# Nanobody mutations against the UPF0102 protein EYC71_09115

Target, the UPF0102 protein EYC71_09115 from Gammaproteobacteria: MQVMRSSGSLFENIALAHVKAQGLSLLERNFNCRFGEIDLILREGNVVVFLEVRYRKSQAFGGAMQSIGSHKRERLLKAASLFLQSRPEFARNACRFDVMAIAGSAQQPDINWQRNAFEAC

Starting nanobody, numbered sequentially along its chain: QVQLVETGGGLVQPGGSLKLSCAASGSSLSILLAGWYRQAPGKQRELVATMFSSGDTDSEDSVKGRFTISRDNAKNTVYLQMNSLKPEDTAVYYCNALIRGRAMAFYWGQGTQVTVSS

All structures and binding effects described here were computed, and none should be taken as an experimental measurement.

## 1. A103Y and M104K

A103Y and M104K, in the nanobody's CDR3, were predicted to leave binding about unchanged. They added an aromatic ring and a positive charge, but neither this candidate nor the starting design could be placed reliably on the target.

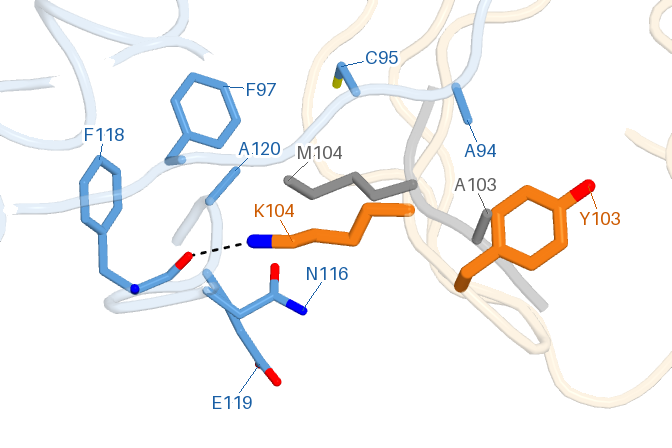
A103Y and M104K near target A94, C95, F97 and E119, with old side chains in gray, new ones in orange and target residues in blue. Dashes in these pictures mark polar contacts in a single prediction; the text goes by what most predictions agree on, which may be fewer bonds.

## 2. S53N and A105L

For S53N in CDR2 with A105L in CDR3, the predicted effect was neutral. The amide and the larger hydrophobic side chain left the binding geometry uncertain, and the starting design was kept.

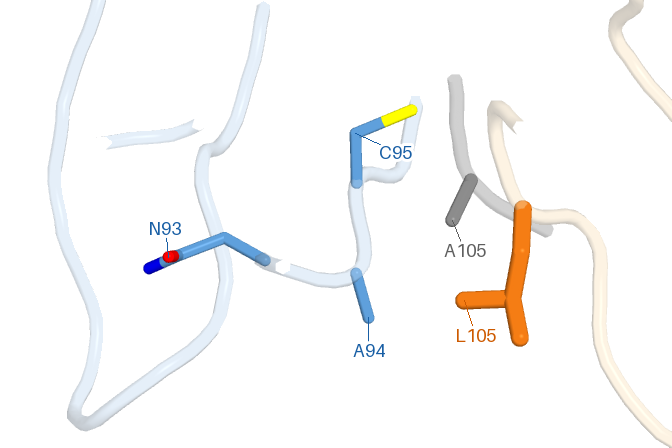
A105L beside target N93, A94 and C95.

## 3. F52R and M104Y

F52R in CDR2 and M104Y in CDR3 were predicted to diminish binding. One traded a ring for a charge and the other a flexible chain for a ring, but there were no trustworthy contacts to explain the decline.

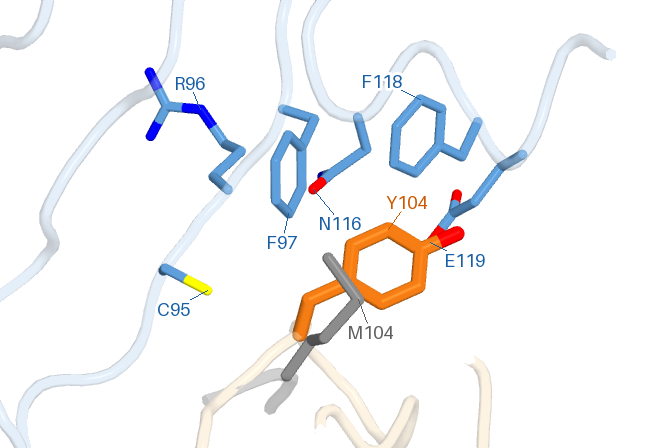
M104Y with target C95, R96, F97 and E119.

## 4. S54P

The CDR2 mutation S54P was predicted to be harmful. Proline restricts the backbone and removes its amide hydrogen, which may have disturbed the loop, though the placement was too uncertain to tell.

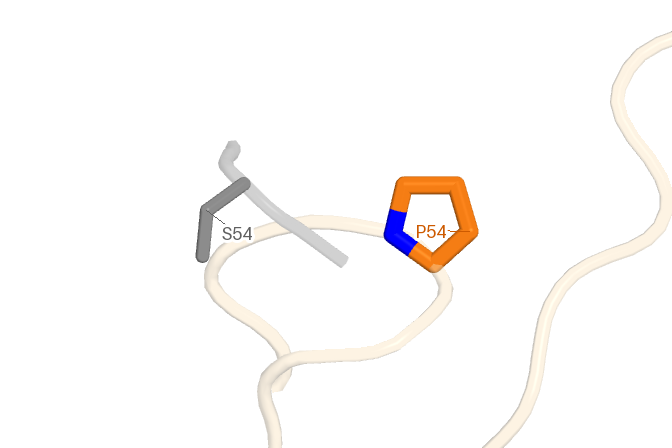
S54P, with the old nanobody laid onto the new pose and no target residue near enough to draw.

## 5. R100Y and A105N

Combining R100Y and A105N in CDR3 had a negative predicted effect. The loop lost a positive charge and gained an amide. With the interface still undefined, the cause remained unknown.

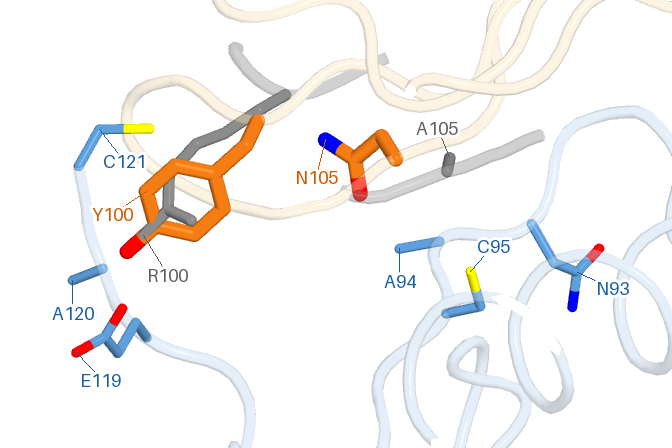
R100Y and A105N near target N93, A94, C95 and E119.

## 6. A103Y

On its own, A103Y was predicted to be harmless but of no benefit. The added CDR3 ring did not settle the nanobody on any site.

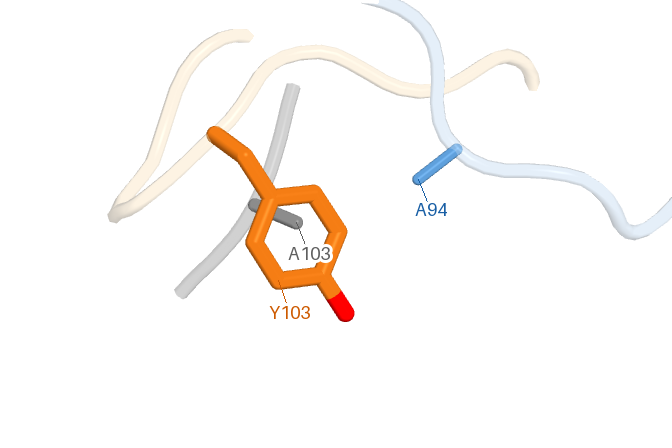
A103Y next to target A94.

## 7. S30T and M104I

S30T in CDR1 and M104I in CDR3 were predicted to diminish binding. Both introduced branching next to the backbone, but no dependable contacts emerged to account for the result. The starting sequence remained the best design so far.

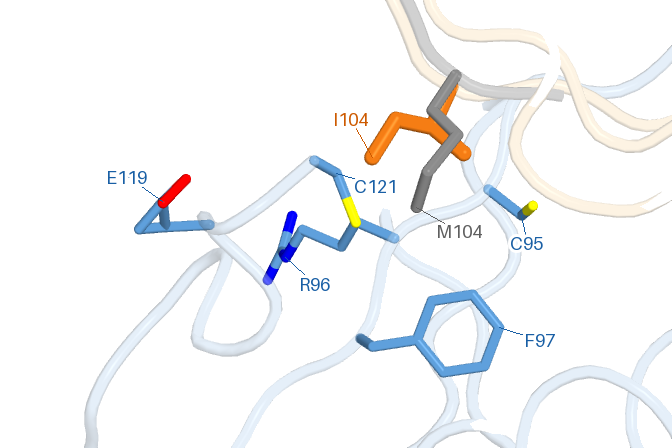
M104I with target C95, R96, F97 and E119.

## 8. D56H and M104L

D56H in CDR2 and M104L in CDR3 were predicted to boost binding greatly. Where the starting design had no clear interface, this candidate had a defined one. Nanobody H56 rested against E74 on a target helix and hydrogen-bonded to it. Nanobody L104 lay against C95 and F97 on a target strand, forming a backbone-to-backbone hydrogen bond with C95.

Histidine plausibly suited a spot where aspartate would have faced another acid, while leucine offered a nonpolar partner for the strand. Their separate contributions were unknown, and both were carried forward.

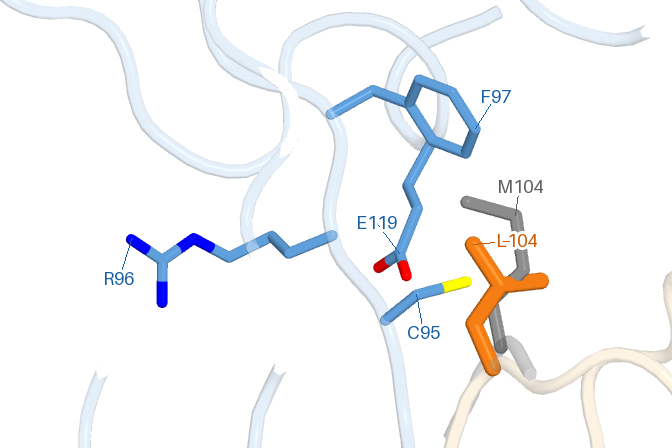
M104L beside target C95, R96, F97 and E119.

## 9. A103Y

Added to the new best design so far, A103Y was predicted to be helpful. Alanine had only grazed target A94, whereas tyrosine lay against it, and nanobody framework residue Y37 gained a hydrogen bond to target Q85. The same mutation had made no difference in candidate 6, suggesting that the ring helped only once other residues held CDR3 in place. It was retained.

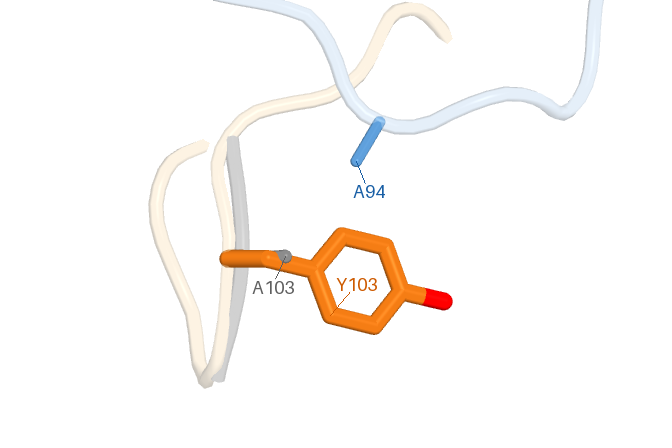
A103Y and target A94.

## 10. F52L and L104Q

The predicted effect of F52L in CDR2 with L104Q in CDR3 was strongly negative. Nanobody F52 had spanned target E74 and K78, but leucine reached only E74. Q104 merely brushed the strand and lacked leucine's backbone bond to target C95.

Elsewhere, nanobody D58 came close to the similarly charged target E74, and nanobody Y37 lost its bond to Q85. Poorer nonpolar coverage at either mutated site could have unsettled the interface.

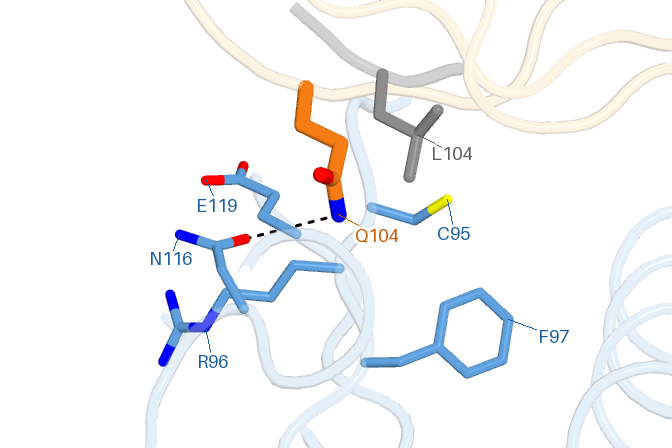
L104Q among target C95, R96, F97, N116 and E119.

## 11. R100I and Y103Q

The CDR3 pair R100I and Y103Q was predicted to be harmful. Arginine had lightly contacted target E119, while isoleucine found no lasting partner. Q103 still leaned on target A94. Nanobody Y37 and L104 gained contacts with target L82 and E119, respectively, but Y37 lost its bond to Q85. Removing either the positive charge near E119 or the aromatic ring may have been costly.

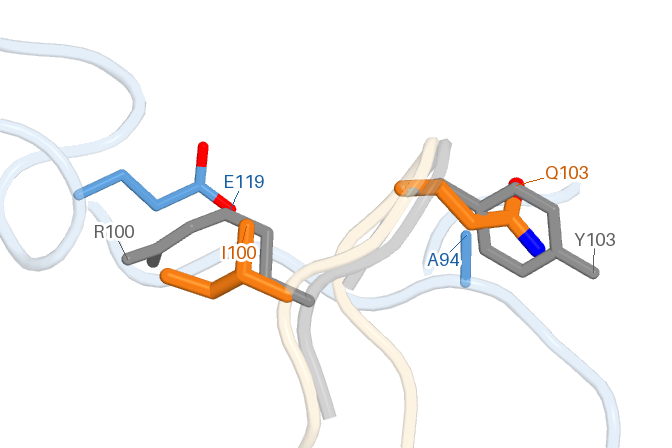
R100I and Y103Q with target A94 and E119.

## 12. L32V and L104G

L32V in CDR1 and L104G in CDR3 were predicted to diminish binding sharply. Glycine kept the backbone bond to target C95 but had no side chain to cover C95 and F97, so that bond alone appeared insufficient.

The interface also shifted. Nanobody residue 32 exchanged a faint contact with target L77 for a firmer one with A120, and Y103 moved from target A94 to V47 and R96. Nanobody R45 reached target Q85, but Y37 lost its bond there and F106 left target A80.

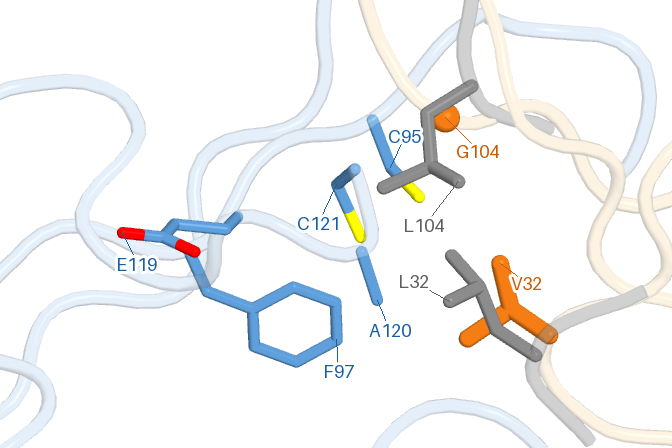
L32V and L104G with target C95, F97, E119 and A120.

## 13. Y103F

Y103F in CDR3 was predicted to be harmless. Phenylalanine sat against target A94 as tyrosine had, implying that the hydroxyl contributed little. With nothing gained, Y103 stayed.

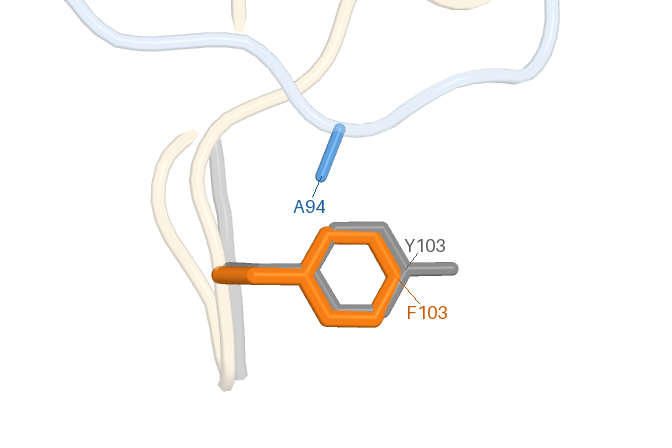
Y103F beside target A94.

## 14. D58I and Y103S

D58I in CDR2 and Y103S in CDR3 had a large negative predicted effect, and the nanobody could no longer be placed reliably. D58 had formed a salt bridge with target K78, which isoleucine could not replace. Serine also removed the ring next to target A94. Because an earlier design had held its position with alanine at 103, the lost charge was the likelier cause, though it was not tested alone.

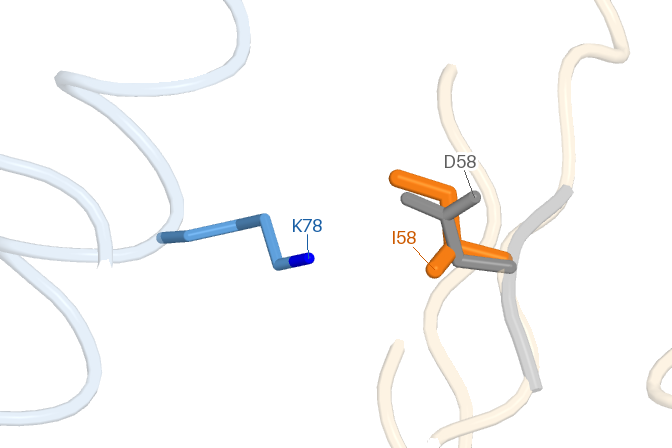
D58I near target K78.

## 15. F52Y and F106W

Together, F52Y in CDR2 and F106W in CDR3 were predicted to be very harmful. No well-defined complex remained. Nanobody F52 had covered target E74 and K78, and F106 had nestled between the helix (A80, S81, L84) and the strand (C95). Tryptophan may have been too bulky for that space, or the added hydroxyl at 52 may have fitted poorly.

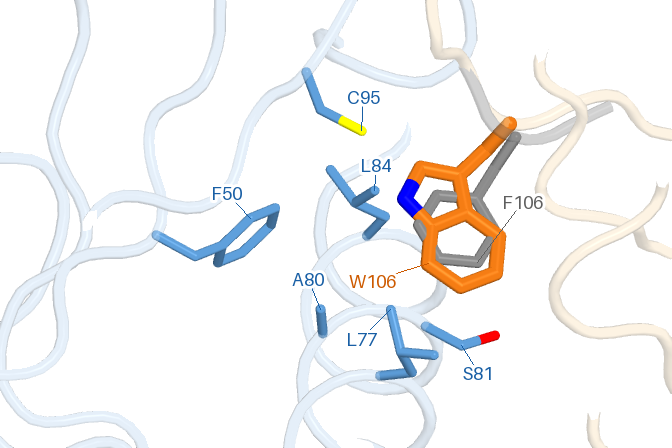
F106W among target F50, L77, A80, S81, L84 and C95.

## 16. F52Y and L98K

Pairing F52Y with L98K in CDR3 was predicted to diminish binding severely. The binding geometry again became uncertain. Nanobody L98 had sat at the edge of target L77, C95 and F97, a nonpolar patch likely to disfavor lysine's charge. The shared F52Y also fell under suspicion, but neither candidate isolated it.

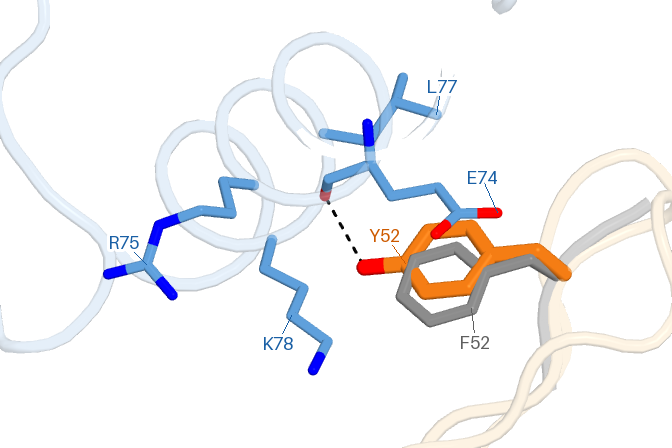
F52Y with target E74, R75, L77 and K78.

## 17. L104Y and F106R

For L104Y and F106R in CDR3, the predicted effect was strongly negative. The original side chains had together covered target A80, S81, L84, C95 and F97, and without them no credible placement was found. Tyrosine may have crowded the strand, and arginine would have brought a charge into a largely hydrophobic groove.

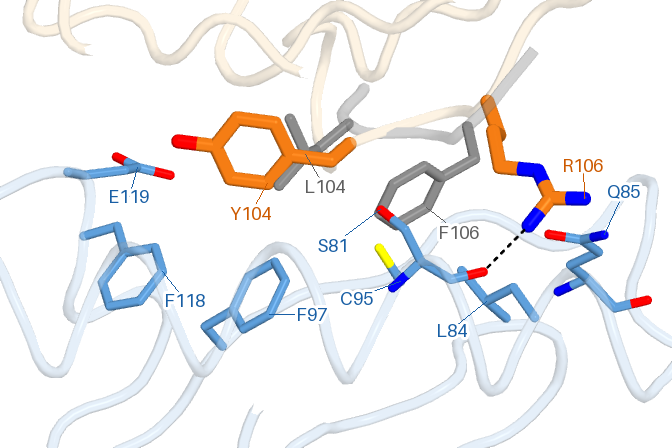
L104Y and F106R near target S81, L84, Q85, C95 and F97.

## 18. L104V and F106Y

L104V with F106Y, also in CDR3, was predicted to be harmful. Valine preserved the backbone bond to target C95 but lost leucine's snug fit against C95 and F97. Y106 kept phenylalanine's contacts and added a hydrogen bond to the backbone of target L77. That bond apparently did not offset the shorter side chain at 104, or the hydroxyl carried a burial cost of its own.

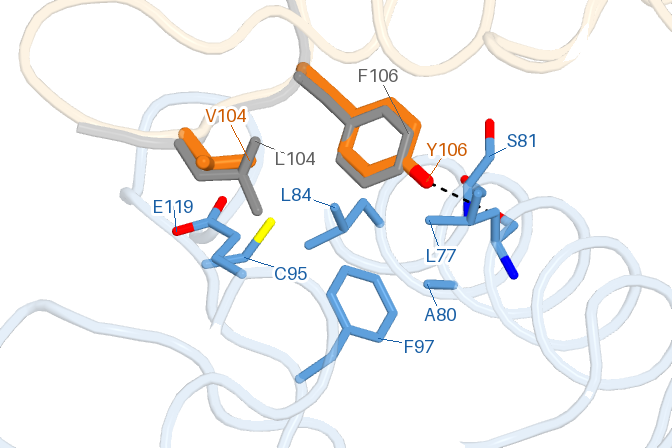
L104V and F106Y with target L77, A80, S81, L84, C95 and F97.

## 19. L33F and A105Q

L33F in CDR1 and A105Q in CDR3 were predicted to boost binding. Leucine had contacted only target L77, while F33 extended along the helix to K78 and S81 as well. Alanine had skimmed target N93, A94 and C95, whereas Q105 settled against N93 and A94 and hydrogen-bonded to the backbone of R92.

In the nanobody framework, Y37 left target Q85 to rest on L82 and bond to its backbone, while R45 came against Q85. Broader helix coverage and the new polar link to the loop could each have helped, and both mutations were kept.

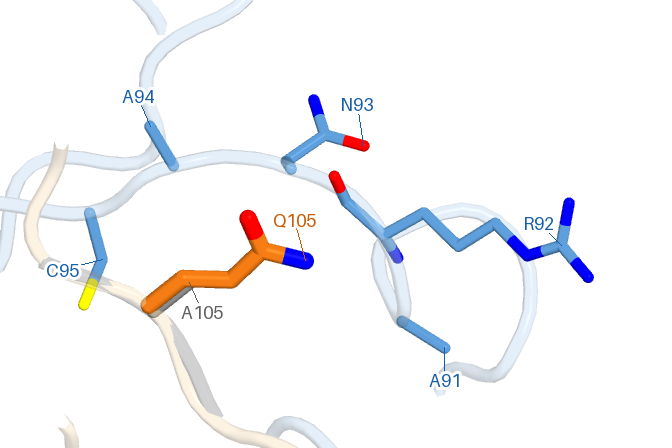
A105Q beside target A91, R92, N93, A94 and C95.

## The resulting design

Candidate 19 was the best overall, carrying L33F, D56H, A103Y, M104L and A105Q. Its interface was modelled with confidence, and its predicted binding far exceeded that of the starting design.

Final sequence: QVQLVETGGGLVQPGGSLKLSCAASGSSLSILFAGWYRQAPGKQRELVATMFSSGHTDSEDSVKGRFTISRDNAKNTVYLQMNSLKPEDTAVYYCNALIRGRYLQFYWGQGTQVTVSS

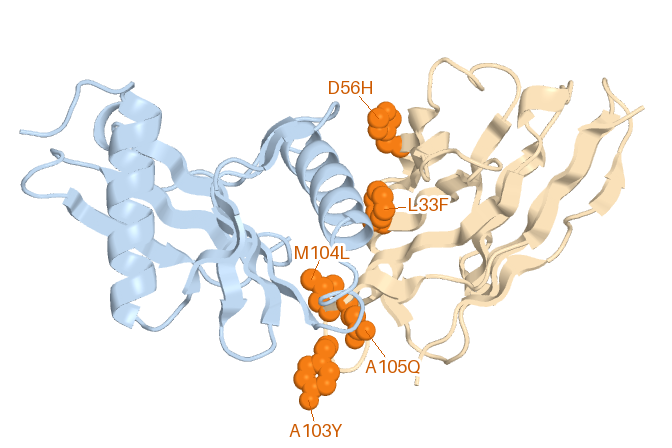
The final complex, with the target in pale blue, the nanobody in pale orange and the mutated side chains as orange spheres.

## What the predictions favor

The predictions favored hydrophobic coverage of the target's E74–Q85 helix and neighboring strand. Nanobody L104 covered C95 and F97 while pairing with the C95 backbone, F106 sat between helix and strand, and F33 and F52 lay along the helix. An aromatic residue at nanobody position 103 helped once the interface had formed, although it was not among the final model's main contacts.

Around this core, the predictions favored complementary polar side chains. Nanobody H56 bonded to target E74 and Q105 to the R92 backbone, while nanobody D58, E60 and R100 formed salt bridges with target K78, R34 and E119, respectively. Nanobody Y37 and N96 bonded to target S81, and framework residues R45 and W108 met target Q85, with L47 against target F35.

The mutations to avoid, as far as paired changes could show, were those that shrank, enlarged or added polarity to nanobody L104, replaced F52 or F106 even with another aromatic residue, placed a charge at 98, or removed the charges at 58 and 100.